# Fitting a nanobody to a flavin-dependent oxidoreductase

The target is an LLM class flavin-dependent oxidoreductase from Gammaproteobacteria, or possibly one domain of it: MFRIWLTLDMNLPLGAIGEHARRAEALGCDVVTLPDVAFDALLGAQAAIQATGRVAVATSGLVCFARSPMVTAVASWNLAAISAGRFRLGLSSLVPPMLVGRFSVPWQPAPRMREYIGSLRAIFASWQDDVPLCYEG

The starting binder is a nanobody (VHH) of 118 residues: QVQLVQSGGGLVQAGGSLRLSCAASVRTFSFFVMGWYRQAPGKQRELVADINGSGRAYYADSGKGRFTISRDNAKNTVYLQMNRLKPEDTAVYYCHAEGFLLIDGDAWGQGTQVTVSS

Predicted starting complex, target first:
Amino acid sequence: MFRIWLTLDMNLPLGAIGEHARRAEALGCDVVTLPDVAFDALLGAQAAIQATGRVAVATSGLVCFARSPMVTAVASWNLAAISAGRFRLGLSSLVPPMLVGRFSVPWQPAPRMREYIGSLRAIFASWQDDVPLCYEG
Amino acid sequence: QVQLVQSGGGLVQAGGSLRLSCAASVRTFSFFVMGWYRQAPGKQRELVADINGSGRAYYADSGKGRFTISRDNAKNTVYLQMNRLKPEDTAVYYCHAEGFLLIDGDAWGQGTQVTVSS
């Protein structure tokens, strides 16, 4: 299947994201992606979702180790709910060099990424099934 | 990770109707935009209709006015009601959902043959 993905400019001011997402949708893009560099990609995703009606909105990729799995899970759950299913979560274990000082988070190896994703899945499962949160990390 | 299981389809005469069903194995069904695609022999897979978690639907021109997509969030099921079928509607029809995590990729049903005889 052929899909058109458009990544918004990482240097956009947050207030301009809605207009750019709307234009991408009008041009026929299937997915609009938000890089987690200059603006917070979760805030960018919120802005894009609210300005559009059909296009999928993804983070590509959210710097996951700058945030606990619970912080990411809460934001992702809310974005999925308010968008009625248009939000998609893309994660990155890499920290762009310009952001290392901002987050004080060093590069993390692949085993930490698997553990992070496992934590997210456990949190989502807990909320979906109304079961106690139980994971080992 | 989402599993999609389709039912319905088959052979029908032109002018007839069919209802396709697709059950999802996901517990937060309303967090998914569900869709129906079709692929005729020698052609690319194309969107027929999609529906968001709140029930807002979008239709491609090929089936507009004849096809209705709906969903039952309590049953984790999406439907495609196809009326006034034409031989041109003959295709394999696929249920679709995007994965919540990008690493999971898209989910597709197994495909259901719809054949419309003249």

The site centres on a target strand running from Phe87 to Gly90. The binder's CDR3 loop pairs with its backbone and rests Phe100, Leu101 and Leu102 on the surrounding surface. CDR1 lies against the target helix carrying Trp77, while CDR2 meets the target loops around Arg54 and Ala84.

Numbering is sequential along each chain and follows no antibody scheme. All structures here, and the effect of every edit, are computed rather than measured. Each step edits the parent sequence, meaning the best binder so far, and is compared with it.

## The central strand and its flanks

Does histidine in place of the binder's Leu102 favour or disfavour binding? It is predicted to do neither, and the parent sequence stays. Leucine at this CDR3 position touches the target's Trp5, Ala58 and Arg88 through Gly90, and its backbone hydrogen-bonds to that of Leu89. Histidine keeps only the Arg88 contact. The binder shifts, losing its Asp50 salt bridge to the target's Arg54, but its Leu101 takes over the backbone bond, which may offset the losses.

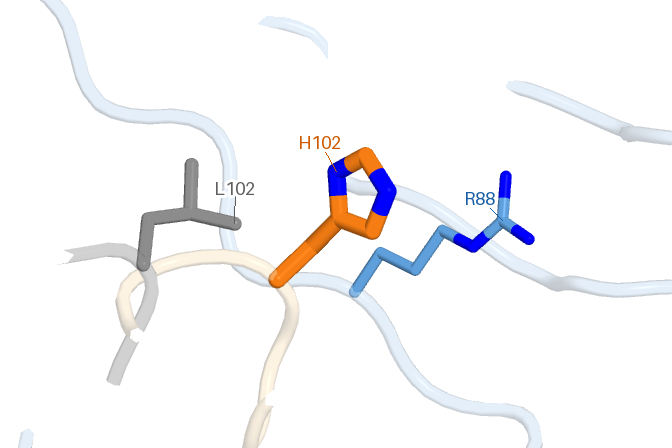
Histidine (new side chain, orange) in place of Leu102 (old, gray) near the target's Arg88 (blue), with the old binder laid onto the new pose. In every panel, a dashed line is a polar contact in that particular model; the text follows the consensus of the predictions, so the two can differ.

Are tyrosine in place of Phe31 and glutamate in place of Val33, both in CDR1, a downgrade? Yes, the pair is a predicted downgrade and is dropped. The ring at 31 stays on the target's Trp77 but leaves Ala80 and Ala81 for Phe124. Position 33 trades contact with the target's Gly85 and Arg86 for a salt bridge to Arg88. The lost packing may be worth more than the charge pair, though neither edit can be blamed alone.

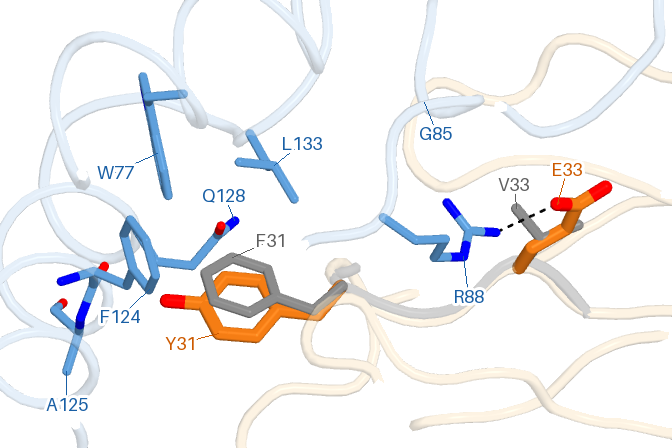
Tyrosine in place of Phe31 and glutamate in place of Val33 near the target's Trp77, Gly85, Arg88 and Phe124, with the old binder laid onto the new pose.

Is binding tighter or looser with glutamate in place of Tyr58 in CDR2? It is modelled as looser, so tyrosine stays. Both side chains lie against the target's Arg54, but glutamate forms no salt bridge with it, and the existing bridge from the binder's Asp50 disappears. The binder's Val33 also loses the target's Gly85 and Arg86. An aromatic ring may hold this arginine in position better than another acid can.

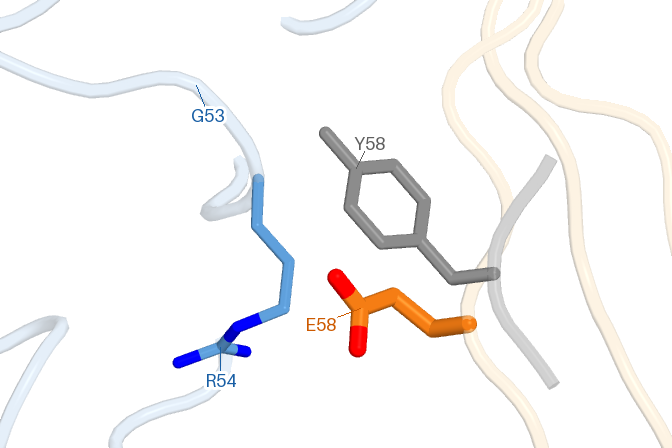
Glutamate in place of Tyr58, beside the target's Gly53 and Arg54.

## Around the target's Ala84 and Gly85

Should we worry about glutamine in place of Glu98 in CDR3? No, it is expected to enhance binding, and it enters the parent sequence. Glutamate forms salt bridges with the target's Arg3 and Arg88. Glutamine gives these up, still leans on Arg88, and hydrogen-bonds to the backbone of the target's Gly85. An amide can donate a hydrogen bond where a carboxylate cannot, and it costs less to remove from water, which may explain the gain.

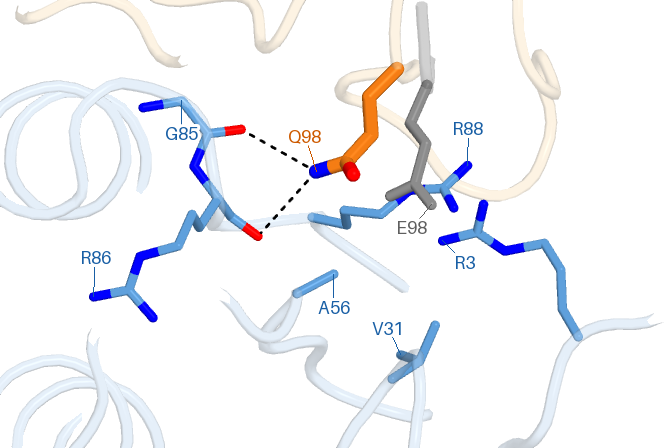
Glutamine in place of Glu98, among the target's Arg3, Gly85, Arg86 and Arg88.

How does binding shift, if at all, with leucine in place of both Ser30 in CDR1 and Gly99 in CDR3? Predicted binding falls steeply, and neither edit is kept. Beforehand, Ser30 only grazes the target's Ala84 and Gly85, and the backbone of Gly99 hydrogen-bonds to the target's Arg88. Afterwards the binder cannot be placed reliably. There may be no room for a side chain at 99, but this step does not separate the edits.

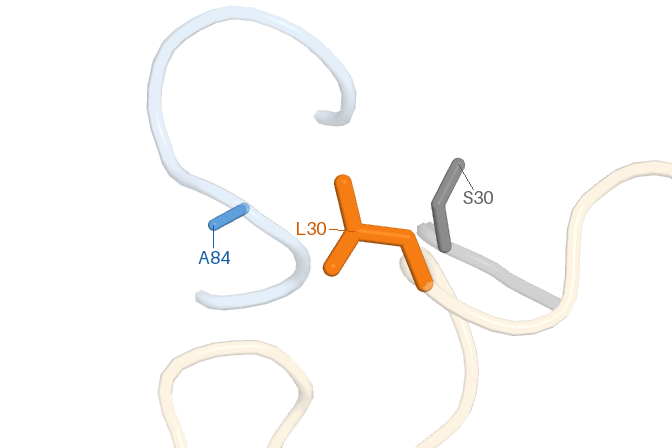
Leucine in place of Ser30, near the target's Ala84.

Do tyrosine in place of Phe32 in CDR1 and aspartate in place of Ser54 in CDR2 favour or disfavour binding? Together they are predicted to favour it, and both are carried forward. Tyrosine merely brushes the target's Gly85, as phenylalanine does, while aspartate settles against the target's Ala84, which serine hardly reaches. The binder's Asn52 leaves Ala84 to hydrogen-bond with the backbone of the target's Gly53, and the binder's Thr28 eases off the target's Gln128. CDR2 may be better seated, but either edit could be responsible.

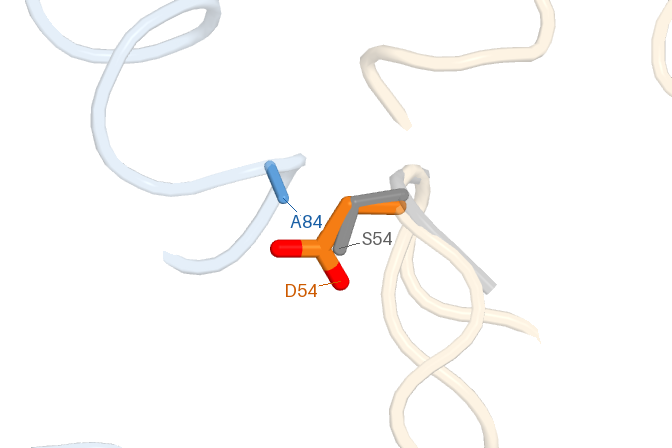
Aspartate in place of Ser54, beside the target's Ala84.

Is proline in place of Val33 in CDR1 a downgrade from this new parent sequence? Yes, the predicted downgrade is large, and valine remains. Valine rests on the target's Gly85 and Arg86, whereas proline reaches only Gly85. That seems a small loss for so large an effect. Proline also removes a backbone NH and restricts the chain, so it may distort the base of the loop.

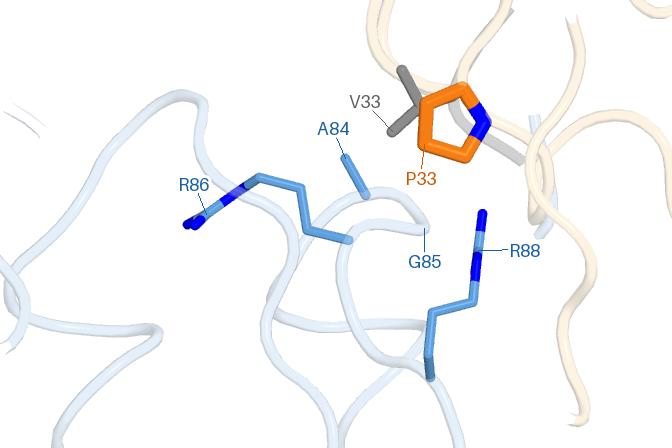
Proline in place of Val33, facing the target's Ala84, Gly85, Arg86 and Arg88.

Tighter or looser, with proline in place of Asp54 in CDR2 and valine in place of Gln98 in CDR3? Binding is computed to be far looser, and the pair is discarded. In the parent sequence, Asp54 touches the target's Ala84, while Gln98 lies against Arg88 and by now hydrogen-bonds to the target backbone at both Gly85 and Arg86. The variant has no dependable pose to inspect. Valine's side chain cannot make those bonds and proline could strain the CDR2 turn, so either may contribute.

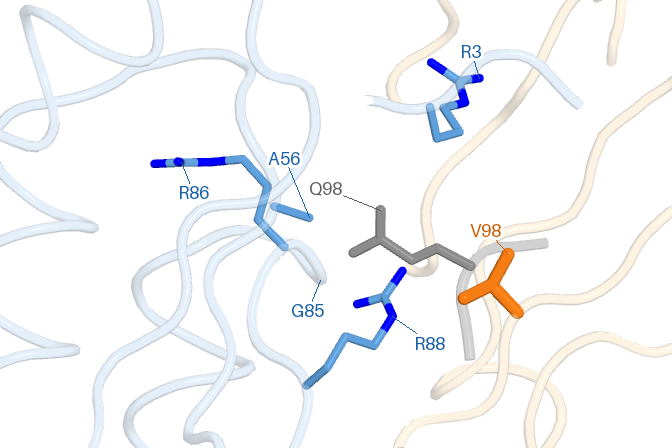
Valine in place of Gln98, with the target's Arg3, Gly85, Arg86 and Arg88.

## From the target's Arg54 across to the strand

Is there cause for concern in asparagine in place of Arg56 and aspartate in place of Tyr58, both in CDR2? Yes, binding is predicted to worsen, so the parent sequence stands. Asparagine turns a faint contact with the target's Gly53 into a hydrogen bond to its backbone, and aspartate still touches the target's Arg54. Farther away, CDR3 loses contacts with the target's Arg86, Arg121 and Ala58. The result resembles the earlier loss of the ring at 58, although here the edits are entangled.

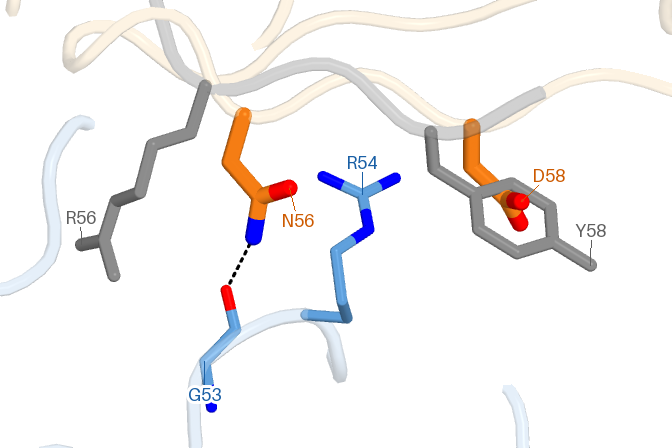
Asparagine in place of Arg56 and aspartate in place of Tyr58, by the target's Gly53 and Arg54.

Which way, if any, does binding move with serine in place of Tyr32 in CDR1? It moves downward in the prediction, and tyrosine is retained. Tyrosine only skims the target's Gly85, and serine makes no lasting contact. Yet the binder's Arg27 comes off the target's Gln128, and its Asn52 and Gln98 lose their hydrogen bonds to the target's Gly53 and Arg86, respectively. The ring may work by bracing the binder's own loops.

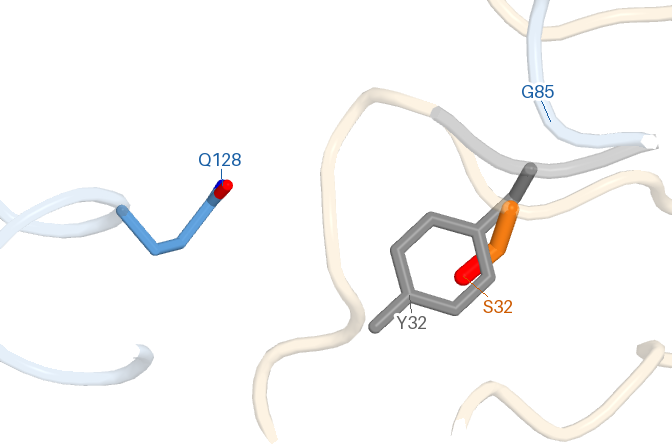
Serine in place of Tyr32, with the target's Gly85 and Gln128.

Does tryptophan in place of Leu102 in CDR3 help or hinder binding? It is predicted to hinder it, and leucine stays. Tryptophan keeps the backbone bond to the target's Leu89 and still touches Trp5, Ala58 and Gly90, but no longer fits against Arg88 and Leu89. The binder's Leu101 loses the target's Arg121, and its Arg56 comes near the like-charged Arg86 of the target. Since histidine is tolerated here, tryptophan's bulk is a likelier cause than a strict need for leucine.

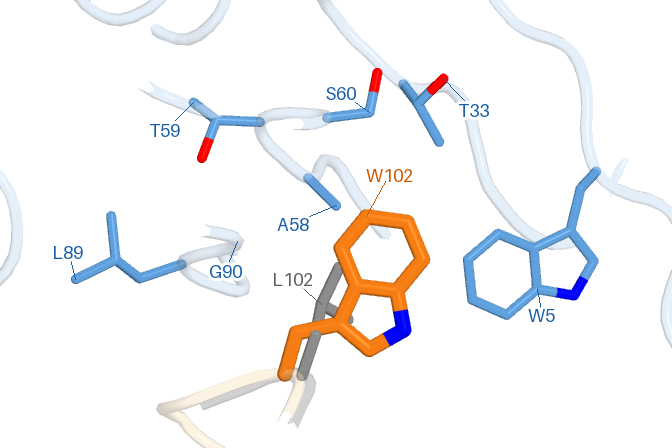
Tryptophan in place of Leu102, among the target's Trp5, Ala58, Leu89 and Gly90.

Should asparagine in place of the binder's Tyr32 count as a downgrade? Yes, it is modelled as one and is set aside. The light touch on the target's Gly85 goes, and the binder's Asn52 again loses its bond to the target's Gly53. A new backbone hydrogen bond from framework Arg45 to the target's Met1 does not appear to compensate. Serine and asparagine are both small and polar, which strengthens the inference that the ring matters.

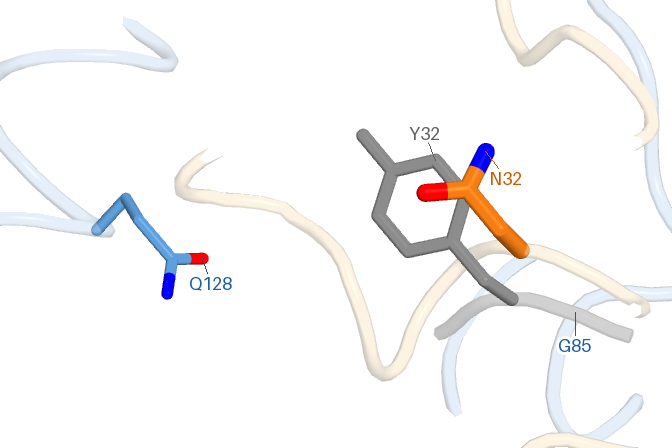
Asparagine in place of Tyr32, with the target's Gly85 and Gln128.

## The target's arginines

Does glutamate in place of Asp50 in CDR2 tighten or loosen binding? Neither, really, according to the prediction, so aspartate remains. Each acid forms a salt bridge with the target's Arg54. The long, flexible arginine can presumably accommodate the extra methylene group.

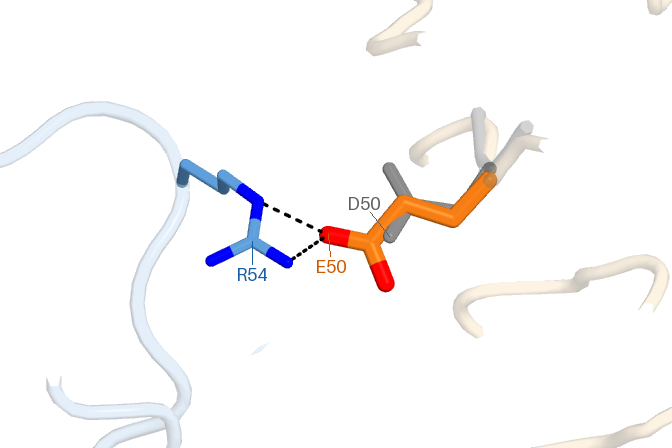
Glutamate in place of Asp50, beside the target's Arg54.

Need we worry about glutamate in place of Asp106 in CDR3? No, it seems to leave predicted binding alone, and the parent sequence is unchanged. Aspartate pairs with the target's Arg88, while glutamate pairs with Arg3. The binder's Gln98 loses its bonds to the target's Gly85 and Arg86, but the binder backbone at Phe31 and Gln98 gains bonds to Arg88. These exchanges may roughly cancel.

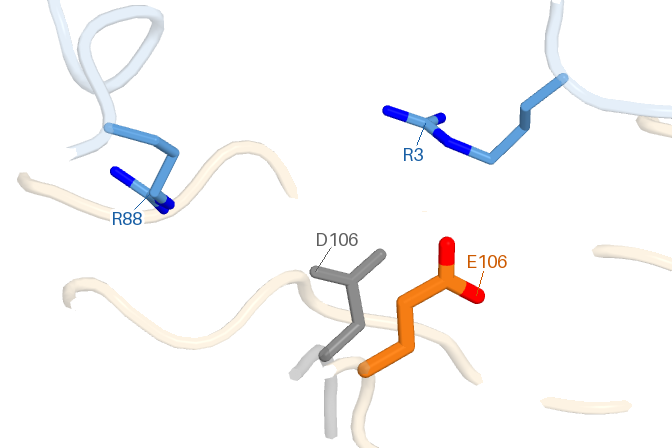
Glutamate in place of Asp106, with the target's Arg3 and Arg88.

How, if at all, does binding respond to isoleucine in place of Tyr58 in CDR2? It is computed to decline, and the edit is dropped. Isoleucine still touches the target's Arg54, but the binder's Asp50 loses its bridge to that arginine, and CDR3 loses contacts with the target's Arg86 and Arg121. Hydrophobicity alone seems insufficient. A flat ring probably suits arginine's flat guanidinium group better than either a branched chain or an acid does.

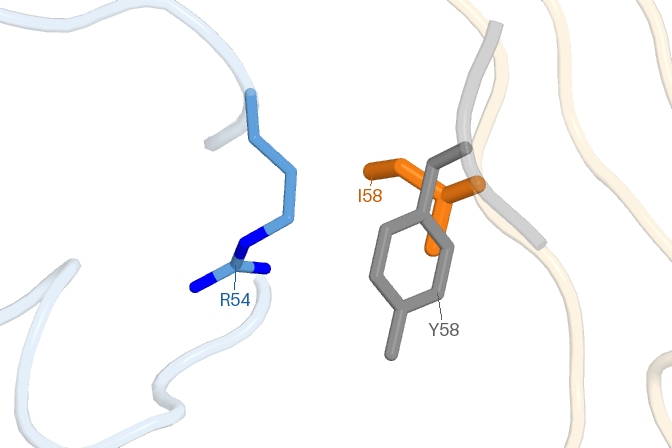
Isoleucine in place of Tyr58, beside the target's Arg54.

## The helix carrying the target's Trp77

Does valine in place of the binder's Gly53 favour or disfavour binding? It is predicted to disfavour it strongly, so glycine stays. This CDR2 glycine makes a hydrogen bond, backbone to backbone, with the target's Ala84. With valine the binder shifts, and position 53 meets the target's Trp77 and Gln128 instead. The binder's Phe31 slides off the target's Ala80 toward Phe124 and Ala125, and its Arg27 loses both Gln128 and the salt bridge to Asp129. The original fit may depend on glycine's small size or backbone freedom.

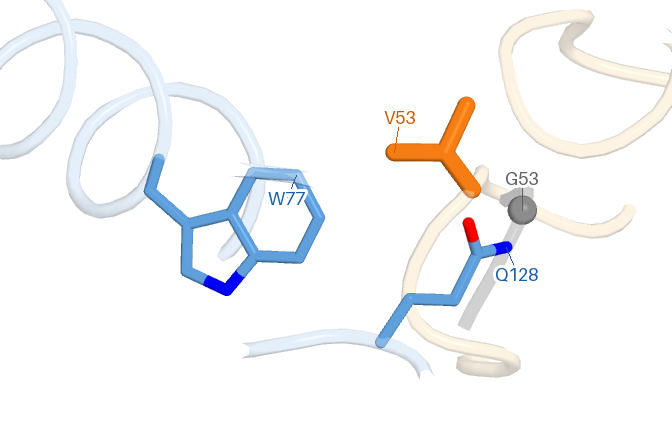
Valine in place of the binder's Gly53 near the target's Trp77 and Gln128, with the old binder laid onto the new pose.

Is proline in place of Thr28 in CDR1 a downgrade? No, it is a predicted upgrade and joins the parent sequence. By this step threonine has only glancing contact with the target's Trp77 and Gln128. Proline sits against Trp77, although the binder's Arg27 loses its contact with Gln128. Proline rings often stack well on aromatic faces, and this one may also steady the loop.

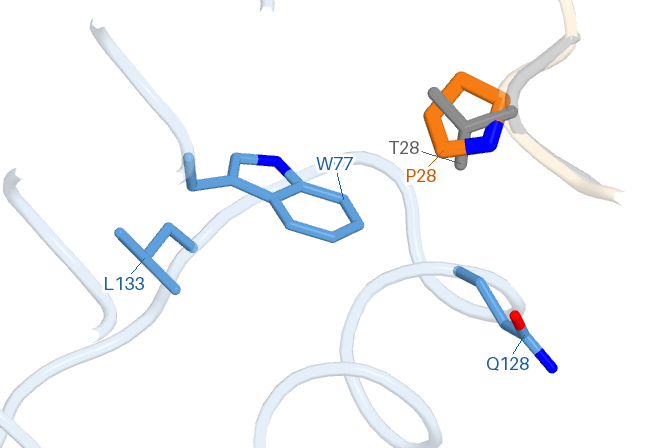
Proline in place of Thr28, with the target's Trp77, Gln128 and Leu133.

## The whole interface

The best design overall carries Pro28, Tyr32, Asp54 and Gln98. Its interface is modelled with confidence, and it is predicted to bind far better than the starting nanobody.

Its sequence is: QVQLVQSGGGLVQAGGSLRLSCAASVRPFSFYVMGWYRQAPGKQRELVADINGDGRAYYADSGKGRFTISRDNAKNTVYLQMNRLKPEDTAVYYCHAQGFLLIDGDAWGQGTQVTVSS

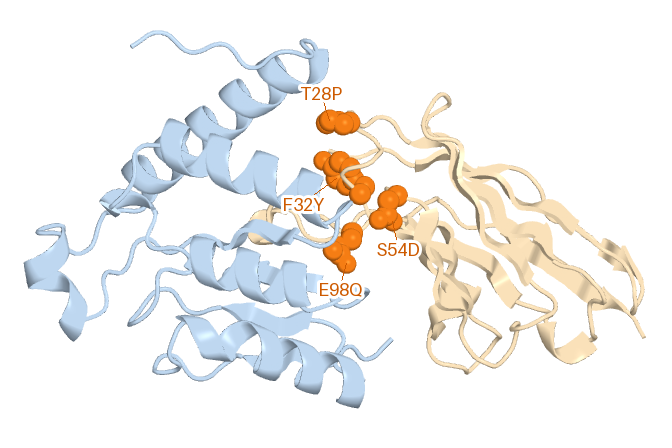
The final complex, with the target pale blue, the binder pale orange and the side chains that differ from the start as orange spheres.

What does this target want from a binder? The predictions favour a CDR3 that pairs with the backbone of the target's Leu89 and covers the nearby surface with Phe100, Leu101 and Leu102. At binder position 98 they prefer a neutral amide that reaches the target backbone to an acid that forms salt bridges. In CDR1 they favour Pro28 and Phe31 against the target's Trp77, valine at 33, and an aromatic ring at 32 despite its scant contact. In CDR2 they favour glycine at 53, with an acid at 50 and tyrosine at 58 sharing the target's Arg54. The binder's Asp54 is supported only in combination with Tyr32. Salt bridges from the binder's Arg27, Asp104 and Asp106 to the target's Asp129, Arg121 and Arg88, respectively, round out the modelled interface.

Within the binder, the predictions argue against small polar residues at 32, proline at 33, valine at 53, loss of the ring at 58 and tryptophan at 102. They also disfavour Tyr31 with Glu33, Leu30 with Leu99, and Pro54 with Val98, each known only as a pair. Although the site is rich in arginine, the predictions reward close fit and hydrogen bonds to the target backbone more dependably than added negative charge.